A methionine sits just ahead of a run of three glycines in a loop of the target, a macro domain-containing protein. This loop, together with nearby loops and helices, forms the site for a 70-residue helical minibinder. Every structure and every change in binding described here comes from computation, not from measurement.

Target sequence: MEKKINDAILSLKIGDITEEKVDAVVNAANPTLMGGGGVDGAIHSKGGSKILEECKKIRQTLYPEGLPFGEAVITTSGKLPAKCVIHTVGPICSGKWDNEKEKLLYNAYYNSLKLAKEKGLKTIAFPFISAGAYGCPKDKASQTAVRAVIDFLKKENSLKEVRFVLFSENDYKIFKENLKNIKE

Starting binder: SREERRAANRATLERLREAIRADRLLTPEQKEGLLVLIEDLLNGGEDPELVELNIEYIEEMFPKYRERNQ

Modelled complex:
Amino acid sequence: MEKKINDAILSLKIGDITEEKVDAVVNAANPTLMGGGGVDGAIHSKGGSKILEECKKIRQTLYPEGLPFGEAVITTSGKLPAKCVIHTVGPICSGKWDNEKEKLLYNAYYNSLKLAKEKGLKTIAFPFISAGAYGCPKDKASQTAVRAVIDFLKKENSLKEVRFVLFSENDYKIFKENLKNIKE
Amino acid sequence: SREERRAANRATLERLREAIRADRLLTPEQKEGLLVLIEDLLNGGEDPELVELNIEYIEEMFPKYRERNQ
């Protein structure tokens, strides 16, 4: 499914984000930047040790106490087909939702997009941030994700494509409903 | 061996989970953050190096969870 927002394409697919041939793939990281399960584990496993090496350097220099919720950093992609990985940390919701969770999740998407622009990247792929182990309600998380991307694309014309790469048919349907009502 | 490291790491994660659950001095936010990390590693932490680095993070932030005498 695709929508055009200004000169950019906002697209939606089911797939494995580690296989995406884009300028940047976004990792749903944890504050340690040392890896975890899910998308994070897959990125480190398939990307190889150079991603972790750069994450360690970031922890030793820029973020010795961990990457704050809503912040984003960039590393090599290692062996992934993408050109780089953008690591961001969404909020922990544990089934709850409030304005602070919304702000942090919005920032995770928006700060990743800003970083891609700053690095001259044109195509970026996102997973469903905070909707897995971090337990954000999927309807609220998807609405926030779509809003953050559309807000960015309406203000900025540097990106060619923003792709949501979702693991399940159910997650795809949730995002599809959010995208149906968007005015191009 | 890699399998021995995974088993040892799993035992450490389970010990930390129970200690954190019982810790009355942690804020709700600290407890939530630590428990979510531990559950993610127990459910999907396949690479023992990654799990060990996350355990080191917990021990650096909360030294009381360090095991005495290695």

In helix 2 of the starting binder, Glu32 rests against target Ile92 and hydrogen bonds to Ser94, Val36 meets target Ile92 and Tyr134, and Asp40 hydrogen bonds to the backbone of target Gly37. In helix 3, Leu50 and Leu53 between them cover target Met34, His44, Leu52 and Lys56. Binder Asn54 hydrogen bonds to target Thr32 and Gly35, and binder Tyr57 lies against target Thr32 and Arg59. Salt bridges join binder Glu49 and Glu60 to target Lys56 and Arg59, respectively. Each mutant is made from, and compared with, the best design so far, called the incumbent.

The first mutant changes Glu32 to Leu and Asp40 to Ser, and scores far below the starting design. The model cannot place it reliably, so its contacts are unknown. Leucine cannot keep the hydrogen bond to target Ser94, and serine may be too short to reach target Gly37, but the two effects cannot be separated.

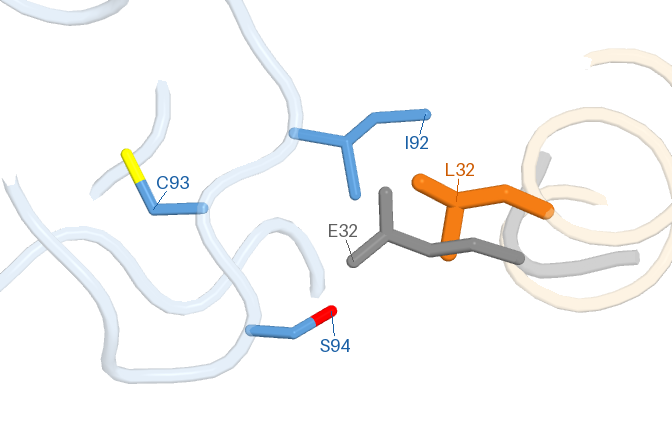
Binder Glu32 to Leu beside target Ile92, Cys93 and Ser94, with the old side chain gray, the new one orange and target residues blue. Only one of the repeated predictions is pictured each time, with dashes for its possible hydrogen bonds; the description keeps to bonds found in a majority of the models.

Lys31 to Ala in helix 2, with Glu67 to Ala in helix 3, gives stronger predicted binding, and this mutant becomes the incumbent. Neither position has a lasting contact with the target before or after, although binder Tyr57 gains a hydrogen bond to the backbone of target Glu65. Alanine favors helices, so the benefit may be indirect, and it cannot be assigned to either substitution alone.

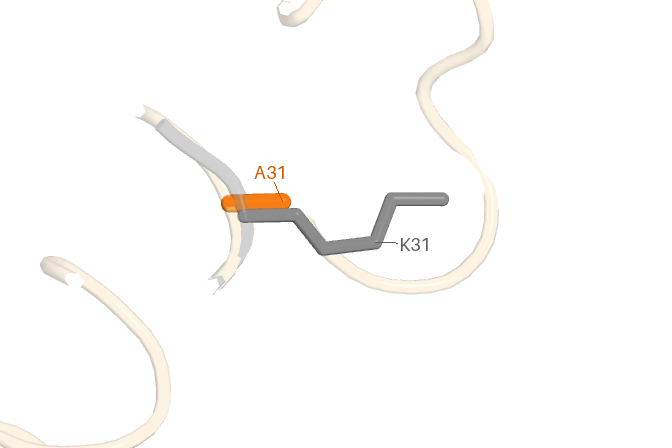
Binder Lys31 to Ala, with no target residue near enough to draw.

With Leu50 to His in helix 3, the modelled interface improves, and the substitution is carried forward. Histidine keeps leucine's contacts with target His44 and Leu52, and also touches target Met34 and hydrogen bonds to its backbone. Elsewhere, binder Asp40 loses a contact with target Ala133. The gain plausibly comes from a ring that both fills the space and offers a polar partner to the loop backbone.

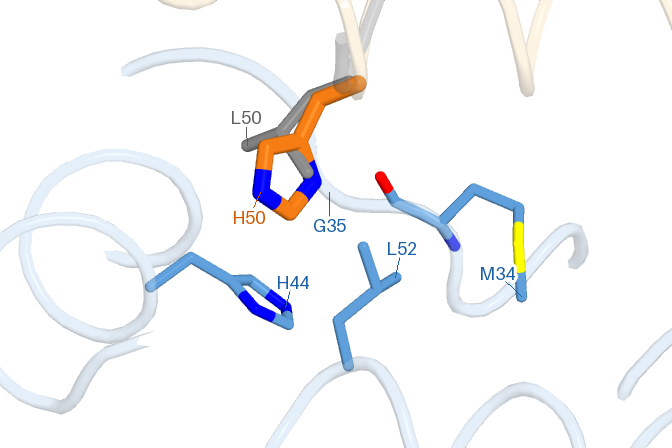
Binder Leu50 to His among target Met34, Gly35, His44 and Leu52.

Arg6 to Ile leaves predicted binding about the same and is not kept. The position is in helix 1, and neither side chain engages the target consistently, which fits the neutral result.

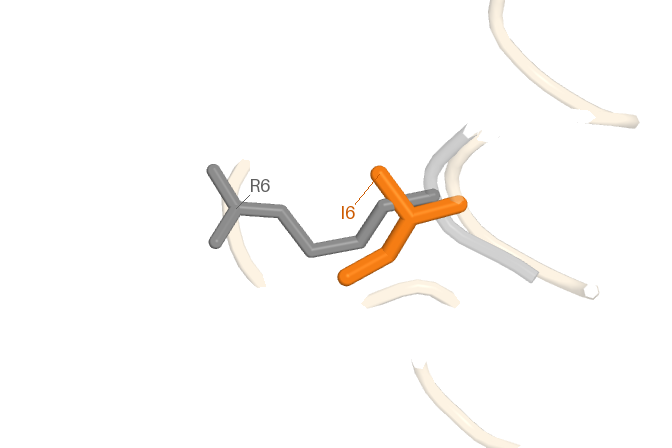
Binder Arg6 to Ile, with no target residue within drawing range.

Combining Glu32 to Asp with Asn54 to Tyr makes the design far less likely to bind, by the model. No dependable arrangement of the complex emerges. Aspartate shortens the reach toward target Ser94, while tyrosine puts a large ring where asparagine bonds to target Thr32 and the Gly35 backbone. Either or both could be responsible.

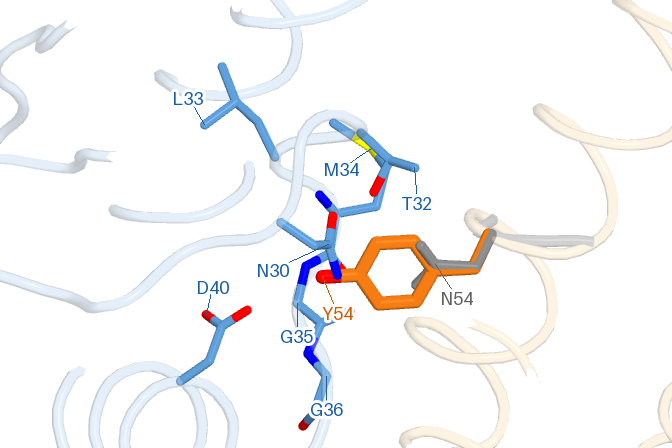
Binder Asn54 to Tyr, overlaid on the incumbent's pose, with target residues including Asn30, Thr32, Met34 and Gly35.

For Glu32 to Lys with Asp40 to Glu, the predicted effect is strongly negative. The lysine touches target Ile92 and Ser94, but loses the hydrogen bond to the serine and brings its positive charge close to target Lys101. The glutamate, one carbon longer than aspartate, meets target Ala133 and no longer bonds to the Gly37 backbone. Charge repulsion and the two missing hydrogen bonds are all plausible causes, with their shares unknown.

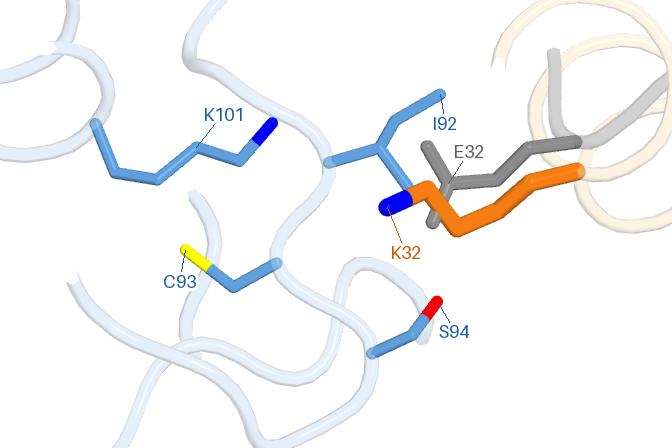
Binder Glu32 to Lys near target Ile92, Cys93, Ser94 and Lys101.

The mutant with Tyr57 to Phe, in helix 3, scores about level with the incumbent, which stays. Removing the hydroxyl removes the hydrogen bond to the target's Glu65 backbone, but the ring still lies against target Thr32 and Arg59 and now touches Glu65 and Gly66. Binder Glu60 also recovers its salt bridge to target Arg59, which the incumbent lacks. The hydroxyl appears dispensable, or else the new contacts make up for it.

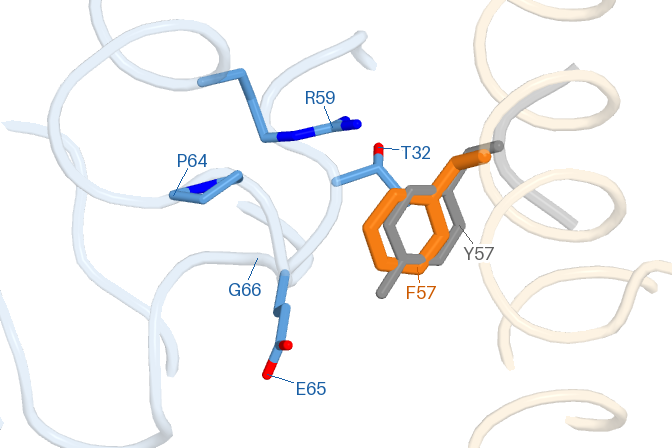
Binder Tyr57 to Phe beside target Thr32, Arg59, Pro64, Glu65 and Gly66.

When Leu37 to Glu in helix 2 is paired with Tyr57 to Arg, predicted binding is far weaker. In the incumbent, the leucine rests on target Asn30 and the tyrosine on target Thr32 and Arg59, whereas the mutant's placement is too uncertain to give contacts. Both substitutions put a charge where a neutral side chain lies against the target, and the arginine might be repelled by target Arg59. Neither is tested alone.

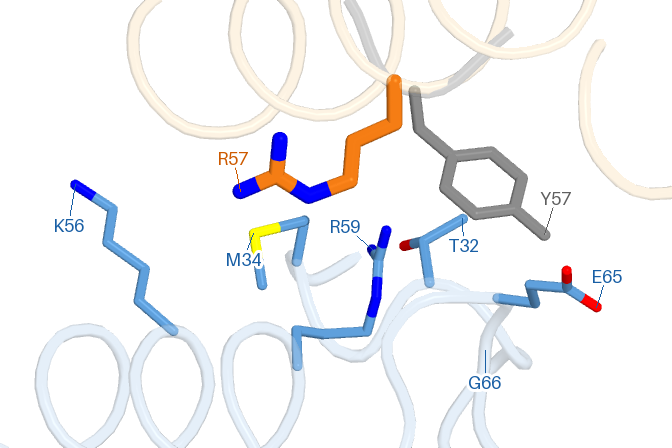
Binder Tyr57 to Arg, overlaid on the incumbent's pose, with target residues including Thr32, Lys56, Arg59 and Glu65.

Asn54 to Glu, as a single substitution in helix 3, scores far below the incumbent. The model settles on no trustworthy complex. Asparagine's amide can both donate and accept hydrogen bonds, which suits target Thr32 and the Gly35 backbone. Glutamate is longer, charged and unable to donate, so it probably fits this part of the loop poorly.

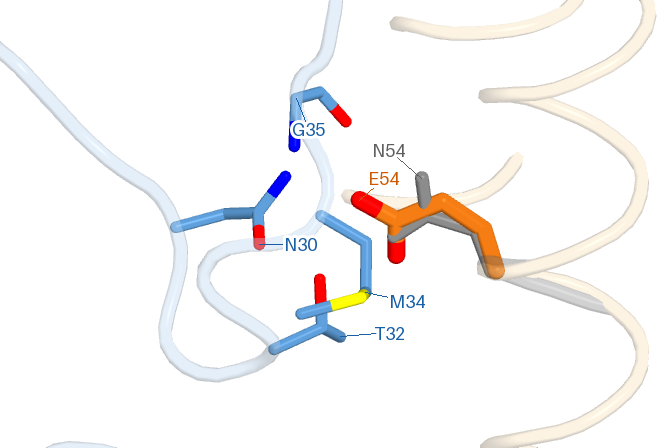
Binder Asn54 to Glu, overlaid on the incumbent's pose, with target Asn30, Thr32, Met34 and Gly35.

With Glu49 to Phe and Tyr57 to Phe together in helix 3, the modelled interface deteriorates. Binder Phe49 keeps the contact with target Leu52 but cannot form the salt bridge to target Lys56. Binder Phe57 makes the same contacts as it does alone, where it is neutral. That points to position 49, most likely through the lost charge pair.

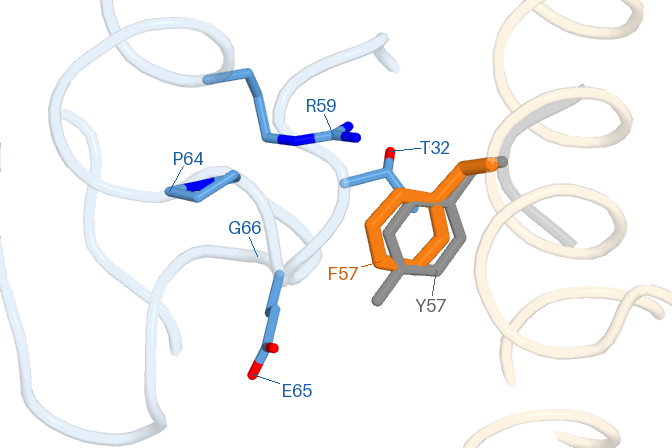
Binder Tyr57 to Phe in the double mutant, with target Thr32, Arg59, Pro64, Glu65 and Gly66.

The predicted effect of Asn54 to Ile is large and negative. Isoleucine sits against target Thr32 and Met34, but the hydrogen bonds to Thr32 and the Gly35 backbone are both gone. Since the two side chains are of similar length, this suggests that nonpolar contact cannot replace those bonds, though isoleucine's branched shape may also matter.

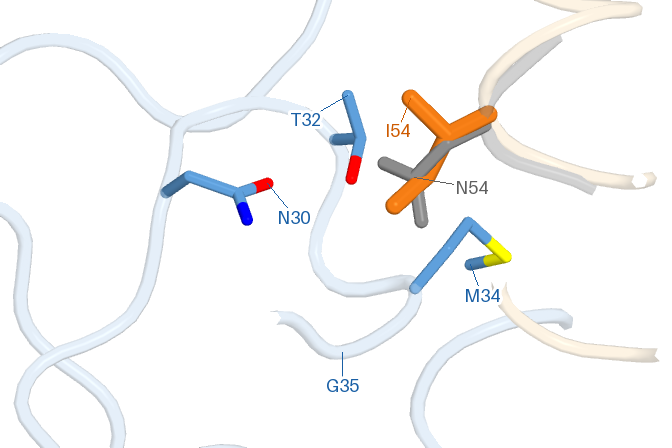
Binder Asn54 to Ile next to target Asn30, Thr32, Met34 and Gly35.

A mutant carrying His50 to Leu and Tyr57 to Trp is much less likely to bind, by the model. Leucine still meets target His44 and Leu52 but gives up both the contact and the backbone hydrogen bond with Met34. Tryptophan stays on target Thr32 and Arg59 without bonding to Glu65. Undoing the earlier gain at position 50 presumably explains some of the drop, and the cost of the larger ring, if any, is not isolated.

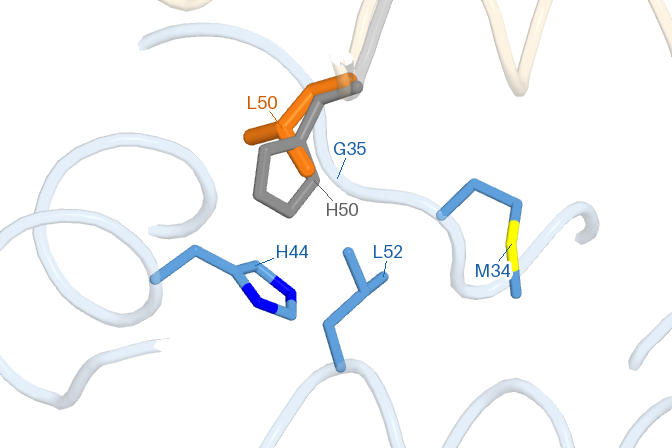
Binder His50 to Leu among target Met34, Gly35, His44 and Leu52.

Leu41 to Val in helix 2 has an essentially neutral predicted effect and is not adopted. Either side chain only grazes target Gly35 and Gly36. Nearby, binder Leu37 gains a contact with target Thr32, and binder Asp40 touches target Gly36 and hydrogen bonds to Asn30. These extra contacts do not translate into a better result.

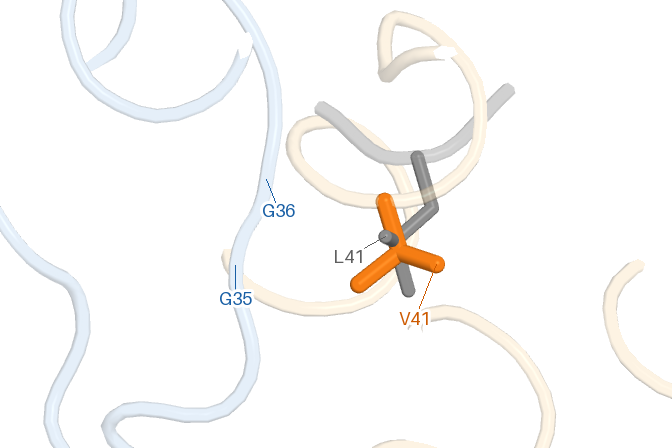
Binder Leu41 to Val near target Gly35 and Gly36.

After His50 to Phe, predicted binding is much weaker. The phenyl ring touches target Gly35, His44 and Leu52, but loses the contact with Met34 and has no nitrogen to bond to its backbone. With leucine and phenylalanine both below histidine, the likely advantage at this position is the hydrogen bond, more than bulk or an aromatic ring.

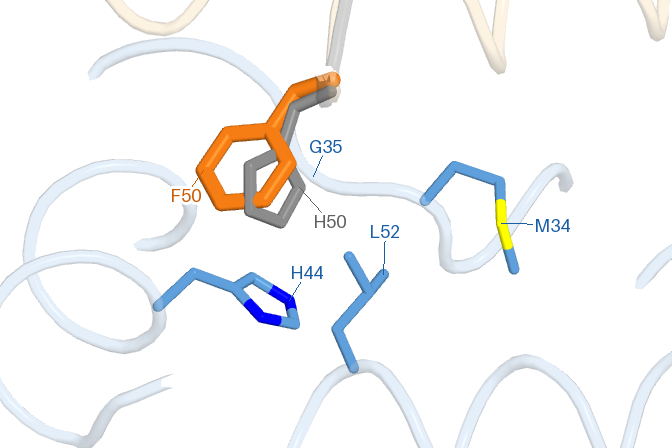
Binder His50 to Phe with target Met34, Gly35, His44 and Leu52.

Gly44 to Ser, in the binder loop between helices 2 and 3, scores above the incumbent and is kept. The glycine brushes target Gly36 and Gly37, and the serine brushes only Gly37, so its own contacts do not explain the gain. Elsewhere, binder Leu37, Glu46 and Tyr57 pick up contacts with target Thr32, Gly36 and Glu65, respectively. Binder His50 stops resting against target Met34 but keeps its hydrogen bond. Serine is less flexible than glycine and may subtly change how the binder sits.

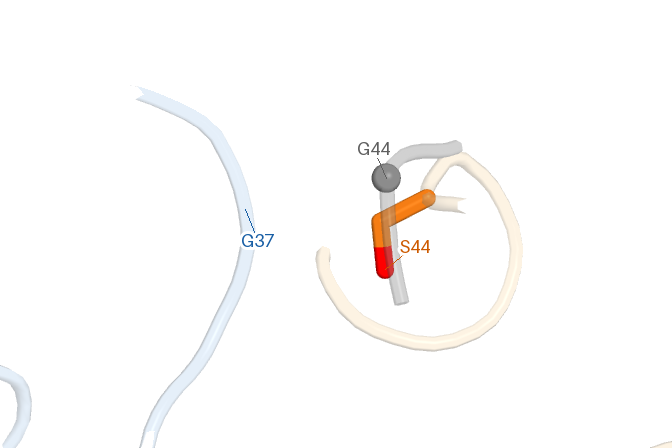
Binder Gly44 to Ser beside target Gly37.

The best design overall carries Lys31 to Ala, Gly44 to Ser, Leu50 to His and Glu67 to Ala. It scores far above the starting binder, and its interface is predicted with confidence.

Final binder: SREERRAANRATLERLREAIRADRLLTPEQAEGLLVLIEDLLNSGEDPEHVELNIEYIEEMFPKYRARNQ

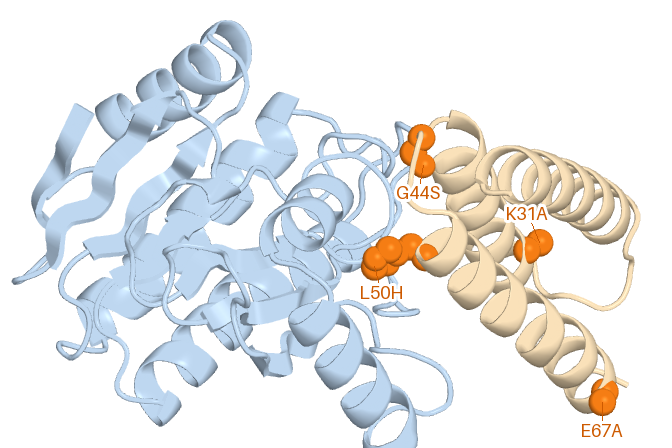
The whole final complex, with the target pale blue, the binder pale orange and the side chains that differ from the start as orange spheres.

Against this target, the predictions most clearly favor polar side chains that hydrogen bond to the loop around Met34. Binder His50 bonds to the Met34 backbone, and Asn54 to target Thr32 and the Gly35 backbone. Nonpolar replacements fare worse at both positions, as does glutamate at 54. Around them, the model prefers an acid at binder position 49 to pair with target Lys56, and accepts tyrosine or phenylalanine at 57 against target Thr32 and Arg59. Arginine and tryptophan at 57 appear only in double mutants, both of which score poorly.

In helix 2, the predictions support keeping Glu32 for target Ile92 and Ser94, Leu37 for target Asn30 and Thr32, and Asp40 for the target's Gly37 backbone, while avoiding positive charge near target Lys101. All of that evidence comes from paired substitutions. Binder Val36 and Leu53 supply nonpolar contact, and Met61 and Arg68 engage target Glu65 in the final model, but none of these is varied. Away from the main contacts, the predictions favor serine over glycine at binder position 44, and the pair of alanines at 31 and 67.